Designing a minibinder against aspartate kinase

The binder covers a surface of aspartate kinase made up of an exposed beta-strand edge, the neighbouring strands and loops, and a helix bearing several hydrophobic side chains.

Target sequence: MAITLRPLNGRYAIAQLPPDAPIPSWWDGEGFTALARNDEELTLICPQERVPAGVKSDHDWMCLKFVGPFAFDQAGILLSVIRPLSEDGIGVFVTSTFNTDHLMVKAENRDRALSLLTAAGHNVSTQPH

Starting binder, 63 residues: MLKYKSEDGTGYIYEEGKNYTAIYKAKNSLFSMSRPKEKISFKEFVKKAFEFFKEADEIYKKQ

The two are predicted to dock like this:
Amino acid sequence: MAITLRPLNGRYAIAQLPPDAPIPSWWDGEGFTALARNDEELTLICPQERVPAGVKSDHDWMCLKFVGPFAFDQAGILLSVIRPLSEDGIGVFVTSTFNTDHLMVKAENRDRALSLLTAAGHNVSTQPH
Amino acid sequence: MLKYKSEDGTGYIYEEGKNYTAIYKAKNSLFSMSRPKEKISFKEFVKKAFEFFKEADEIYKKQ
């Protein structure tokens, strides 16, 4: 099953805080943001320039937004996108919400990831925005 | 609040605030799936999370 992915502008960071940390004021704002908390860590995703010095983070991620509304029962769409990347050893960070999914790959893997997604039949939008 | 953690540390299900969240951790990849509680029951969310974990296991664990 083919879908369209739209690259977002800029680079993203994945920041790590202790699992019981309060949500920092620097995280939220314009652009894509995400938060995941579990019993081991609080993970924060945002444009990388927001992350203060001294905060543990992994930066230089590009973000691809899944285009279009997805019914919750279409779980196979996400897996069809990640399988070709996984088979080539490309690590991903995926955030799946009610309306859409966001796929992140390290910028160093950008061209290879886009080529694999295209070869698998997915569309990468070349349209601005 | 943690509701499920797999024995091998790859799958997690949380109930936190207005959302249910499932997390799958692989060697070099992480997946976070969140859905608002008002749009899905816990039972149905867990069913969907386990379906994803099973498929992700086939991709990342190759058994």

The binder's fourth strand pairs with the backbone of target Val92, Val94 and Ser96, while its helix lies against target Leu78, Leu79 and Ile82. All structures here are computed, and binding effects are predicted from them rather than measured. Each candidate mutates the incumbent, the best binder so far, and its mutations carry forward only if it becomes the new incumbent.

Problem. Ala56, in the binder's helix, has no steady contact with the target. What does A56L do?

Solution. Predicted binding is essentially unchanged. Leucine grazes target Leu79 and Ile82, while contacts elsewhere are both gained and lost. The starting design remains the incumbent.

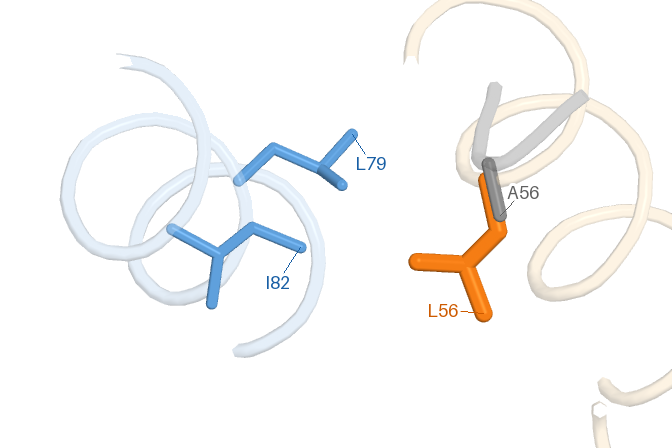
A56L beside target Leu79 and Ile82, with the old side chain gray, the new one orange and target residues blue. Only one of the repeated predictions is pictured each time, with dashes for its possible hydrogen bonds; the text follows the consensus of the predictions, so the two can differ.

Problem. Binder Glu55 rests against target Leu79, helix to helix. How does E55V fare?

Solution. This candidate is less likely to bind, by the model, and has no reliable placement. The position may prefer a polar side chain despite its hydrophobic neighbour.

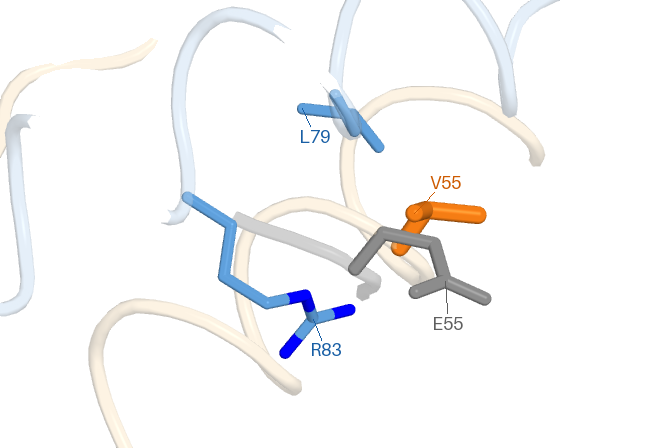
E55V near target Leu79 and Arg83.

Problem. Binder Lys25, on the third strand, forms a salt bridge with target Glu40, and binder Phe52, in the helix, contacts target Leu78 and Leu79. What follows from K25I+F52V?

Solution. Predicted binding is greatly reduced, with no dependable pose. Losing the charge pair, shrinking the hydrophobic side chain, or both could be responsible.

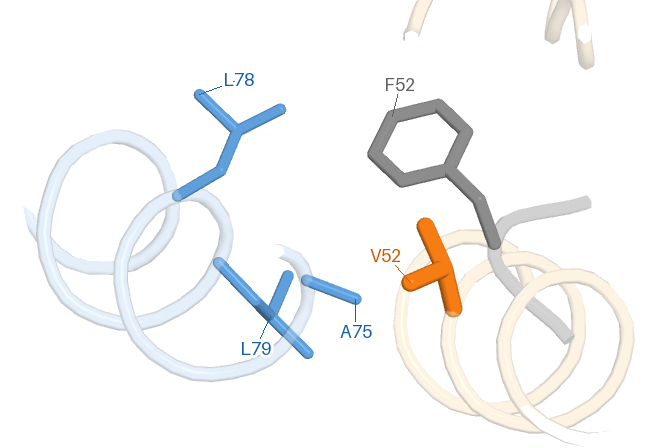
F52V with target Ala75, Leu78 and Leu79.

Problem. Binder Glu16, on the second strand, only brushes target Arg37, while binder Ser34 pairs backbones with target Ser96. What is the effect of E16Y+S34I?

Solution. Predicted binding is improved, and this becomes the incumbent. Tyrosine lies against target Arg37 and hydrogen-bonds to it, while isoleucine keeps the backbone pairing. Both the ring's broad surface and isoleucine's preference for strands may help, but neither mutation is tested alone.

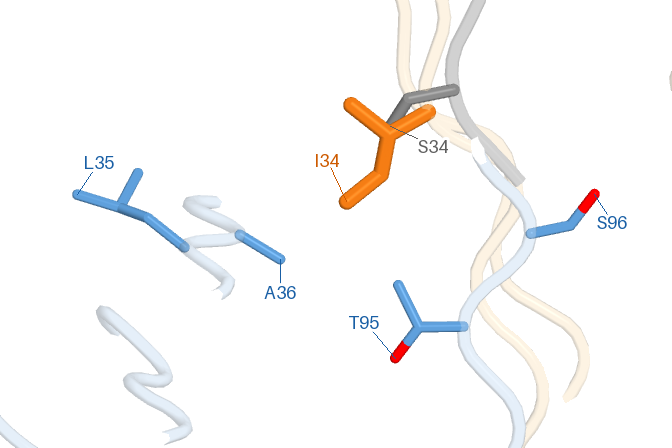
S34I with target Leu35, Ala36, Thr95 and Ser96.

Problem. Binder Tyr14, on the second strand, leans on target Asn38. In a binder loop, Asn28 hydrogen-bonds to the backbone of target Gly89 and touches Gly91. How does Y14S+N28L compare?

Solution. It is far less likely to bind, by the model, and its position is uncertain. The aromatic ring and the hydrogen-bonding amide disappear together, so either loss may matter.

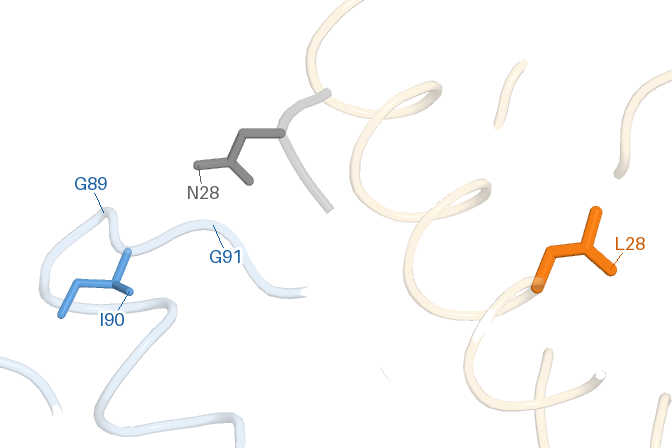
N28L overlaid on the incumbent's pose, near target Gly89, Ile90 and Gly91.

Problem. Y14D puts a short acid in place of the binder ring that meets target Asn38. What happens?

Solution. Predicted binding is sharply reduced, and no convincing complex emerges. Aspartate probably lacks the reach and surface to replace tyrosine, and its charge may sit poorly near target Asp39.

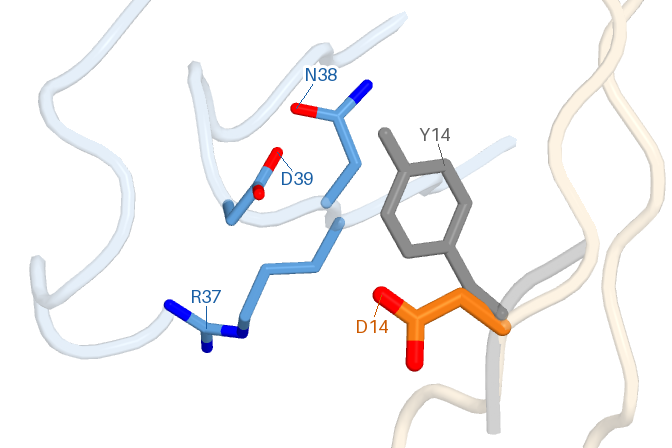
Y14D overlaid on the incumbent's pose, near target Arg37, Asn38 and Asp39.

Problem. Y14L gives that same contact with target Asn38 an uncharged, aliphatic side chain. What is the result?

Solution. Again the candidate is much less likely to bind, by the model, with no settled pose. Hydrophobicity alone seems insufficient, suggesting a role for tyrosine's flat ring or its hydroxyl.

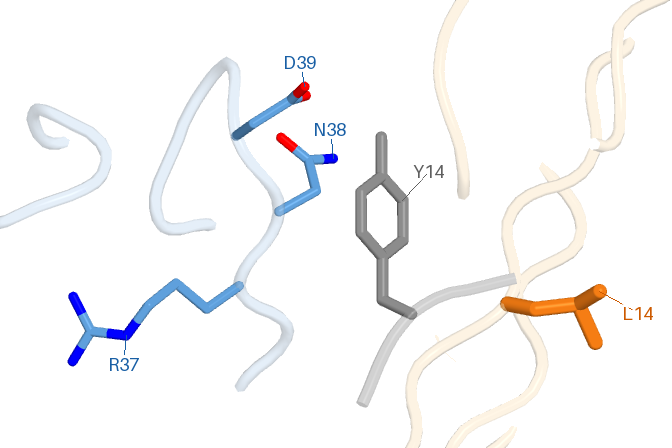
Y14L overlaid on the incumbent's pose, beside target Arg37, Asn38 and Asp39.

Problem. At opposite ends of the binder's pairing strand, Ser29 touches target Val92 and hydrogen-bonds to its backbone, and Pro36 meets target Phe98. What does S29F+P36F do?

Solution. Predicted binding is greatly reduced, leaving no trustworthy pose. The large rings may crowd the strand ends, and serine's hydroxyl is gone, but the two mutations' effects cannot be separated.

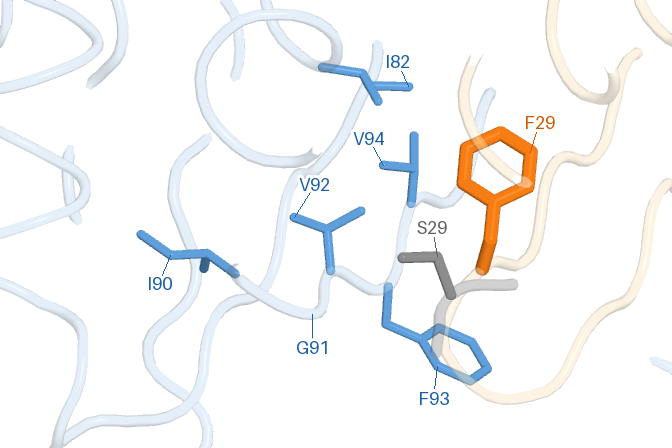
S29F with target Ile82 and the stretch from Ile90 to Val94.

Problem. Midway along that strand, binder Ser32 makes backbone hydrogen bonds with target Val94 and Ser96. How does S32L fare?

Solution. This candidate is more likely to bind, by the model, and becomes the incumbent. Leucine retains the bonds and reaches target Ala36 and Phe93, probably burying a hydrophobic patch that serine leaves uncovered.

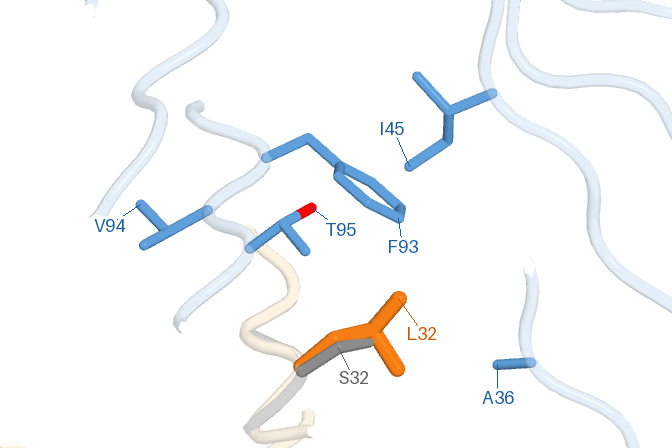
S32L among target Ala36, Ile45, Phe93, Val94 and Thr95.

Problem. Binder Leu30 pairs with target Val92 and Val94 and rests on Phe93. Binder Ile59, in the helix, contacts target Leu79 and Arg83. What follows from L30F+I59R?

Solution. Predicted binding is much reduced, and the binder cannot be placed reliably. A positive charge beside target Arg83 and hydrophobic Leu79 is a plausible cause, though this pair does not isolate it.

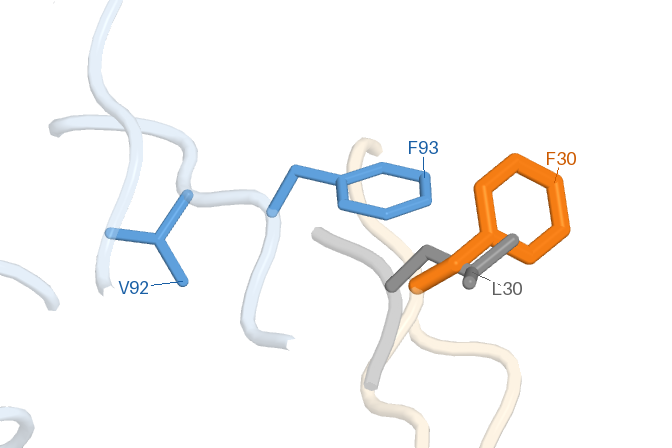
L30F overlaid on the incumbent's pose, beside target Val92 and Phe93.

Problem. L30F+A56L changes the binder leucine on target Phe93 along with the helix alanine that lacks a steady contact. What is the effect?

Solution. Predicted binding is improved, and both mutations enter the incumbent. Phenylalanine keeps the backbone pairing and meets target Phe93, while binder Leu56 finds no steady partner. Aromatic packing is a reasonable explanation, since A56L alone was neutral earlier, but the two may cooperate. The result also points suspicion at I59R in the previous candidate.

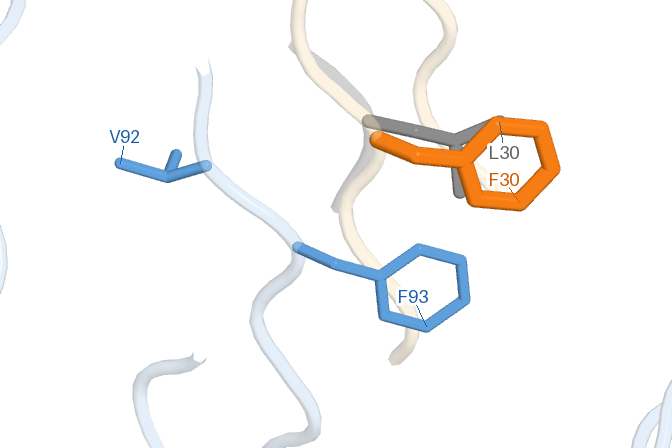
L30F beside target Val92 and Phe93.

Problem. Binder Tyr14 now touches target Asn38 and hydrogen-bonds to the backbone of Asp39, while binder Phe30 sits on target Phe93. How does Y14E+F30L compare?

Solution. It is less likely to bind, by the model. Glutamate contacts and hydrogen-bonds to target Asn38 but lacks the Asp39 bond, and leucine keeps phenylalanine's partners. Losing either ring could account for the decline.

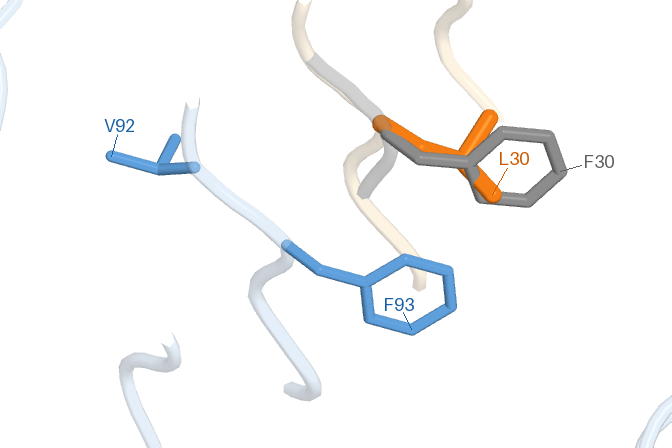
F30L beside target Val92 and Phe93.

Problem. Binder Glu55 lies against target Ala75 and Leu79, close to the like charge of Asp73. What does E55D do?

Solution. Predicted binding is about the same, so the incumbent stays. The shorter acid still reaches target Leu79. Set beside E55V, this suggests that polarity matters more here than length.

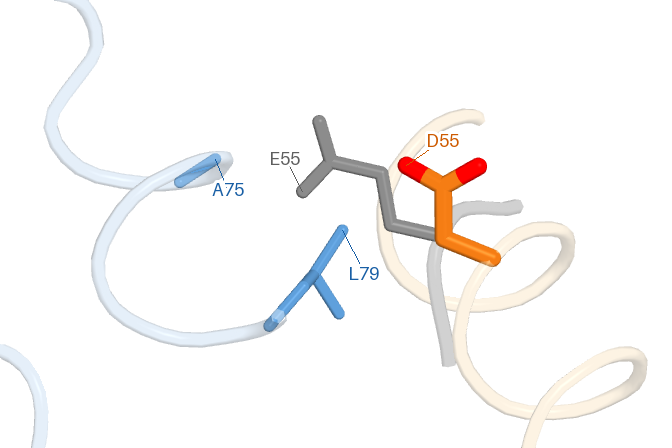
E55D with target Ala75 and Leu79.

Problem. Binder Phe30 meets target Phe93, and binder Phe31, on the strand's other face, contacts target Ile82, Val92 and Val94. What happens with F30M+F31I?

Solution. The model finds binding about equally likely, and the incumbent holds. Methionine preserves the pairing and the contact with target Phe93, while isoleucine touches only Val94. New contacts elsewhere, including binder Leu56 with target Leu79, may compensate.

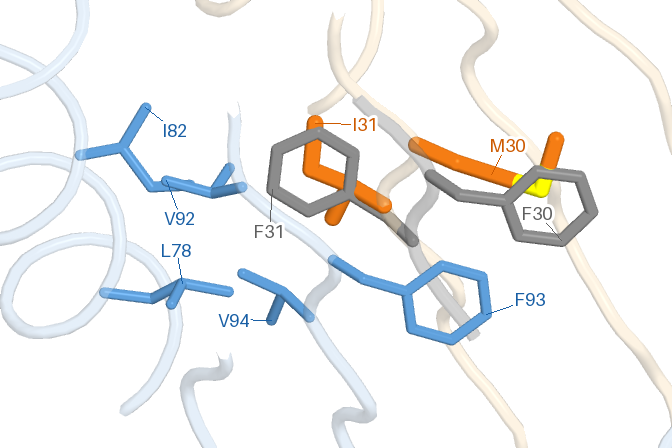
F30M+F31I with target Leu78, Ile82, Val92, Phe93 and Val94.

Problem. Binder Phe31 spans target Ile82, Val92 and Val94, and binder Leu32 covers target Ala36, Phe93 and Thr95. How does F31V+L32V fare?

Solution. Predicted binding is greatly reduced. Backbone pairing survives, but binder Val31 misses target Val92, and binder Val32 misses target Ala36 and Thr95. Valine suits strands, yet two together appear too small to fill this surface.

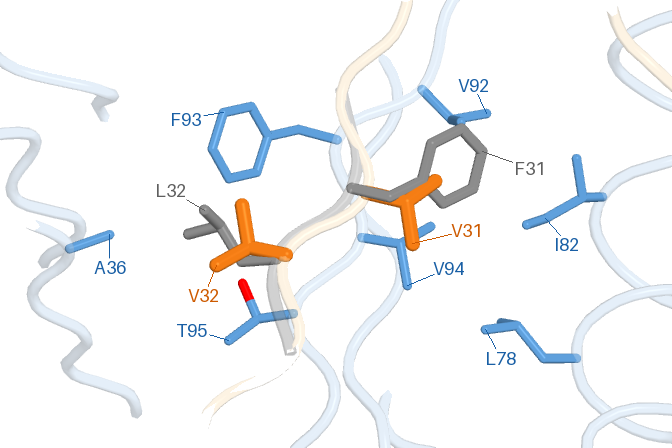
F31V+L32V with target Ala36, Leu78, Ile82 and Val92 through Thr95.

Problem. L32S returns serine to the binder position covering target Ala36, Phe93 and Thr95. What is the result?

Solution. Binding becomes less likely, by the model. Serine keeps the pairing and adds a hydrogen bond to the backbone of target Val94, but gives up leucine's packing. The extra bond apparently cannot repay the lost hydrophobic burial.

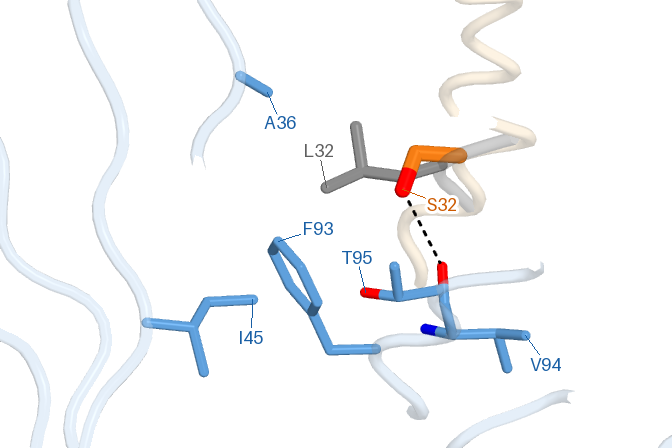
L32S among target Ala36, Ile45, Phe93, Val94 and Thr95.

Problem. Binder Glu58, in the helix, just skims target Leu79 and Arg83. What does E58Q do?

Solution. Predicted binding is effectively unchanged, and the incumbent remains. Glutamine has no steady target contact, consistent with a peripheral position where charge matters little.

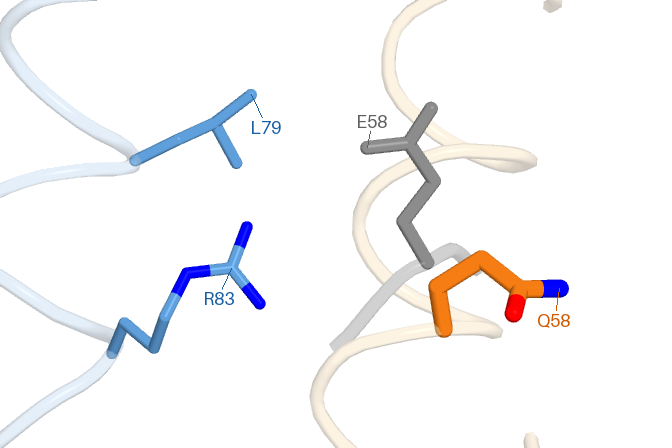
E58Q near target Leu79 and Arg83.

Problem. Lys39, in a binder loop, lies against target Phe98. How does K39W compare?

Solution. Predicted binding is sharply reduced. Tryptophan still meets target Phe98, while binder Arg35 and Ile59 lose packing against target Thr97 and Ile82, respectively. The bulky ring may shift the binder, but the contacts do not clearly explain so large a drop.

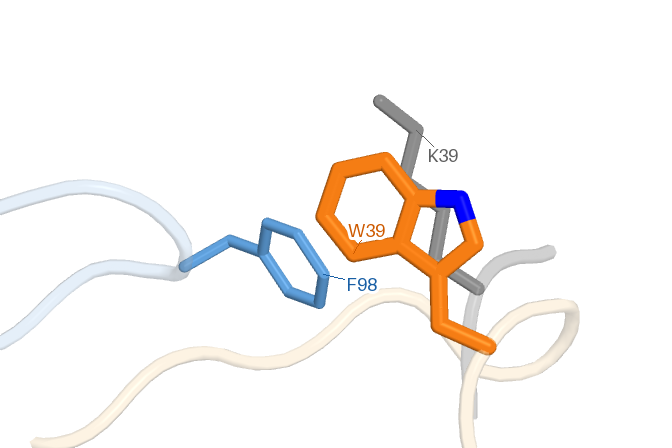
K39W beside target Phe98.

Problem. Binder Ser29 touches target Val92 and hydrogen-bonds to its backbone. What follows from S29I?

Solution. The candidate is less likely to bind, by the model. Isoleucine contacts target Ile82, Ser86 and Val92 but loses the hydrogen bond. Binder Asn28 moves from target Gly89 and Gly91 to Ser86, and binder Phe31 loses target Ile82. A small polar residue seems to fit this corner better.

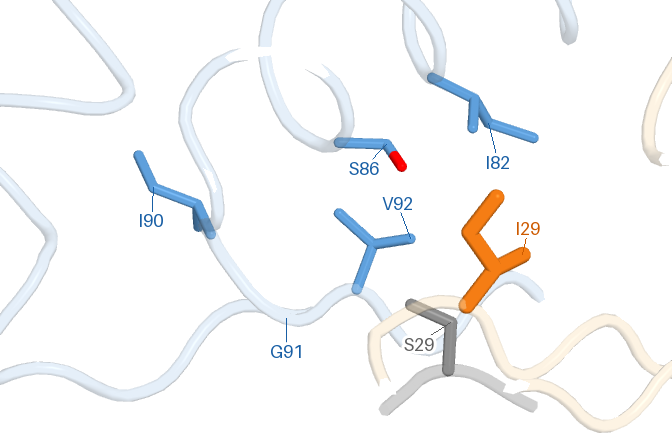
S29I with target Ile82, Ser86, Ile90, Gly91 and Val92.

The best design of the series carries E16Y+L30F+L32's replacement of serine+S34I+A56L, that is, E16Y+L30F+S32L+S34I+A56L, and its predicted binding is greatly improved over the start, with a confidently modelled interface.

Final sequence: MLKYKSEDGTGYIYEYGKNYTAIYKAKNSFFLMIRPKEKISFKEFVKKAFEFFKELDEIYKKQ

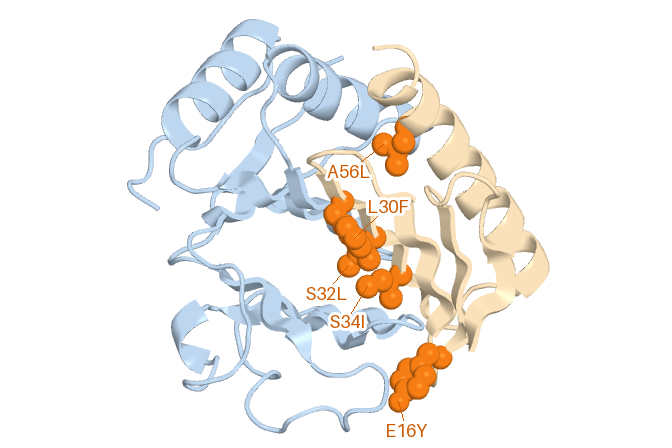
The final complex, with the target pale blue, the binder pale orange and side chains that differ from the start as orange spheres.

The predictions favor a binder strand paired with target Val92, Val94 and Ser96, carrying substantial hydrophobic side chains at binder positions 30 to 32. Leucine at 32 has the clearest support. Phenylalanines suit 30 and 31, though methionine and isoleucine together do about as well. Beside target Arg37 to Asp39, the model favors binder Tyr14 and also Tyr16, whose benefit is seen only together with Ile34.

Around this core, the favored binder keeps small, hydrogen-bonding Ser29, with Asn28 and Arg35 bonding to the target backbone. Its helix offers hydrophobic Phe52, Ile59 and Tyr60 to the target helix, with either acid at 55. The predictions argue against replacing binder Tyr14, shrinking 31 and 32 together, or placing bulk at 29, serine at 32, tryptophan at 39, valine at 55 or, probably, arginine at 59.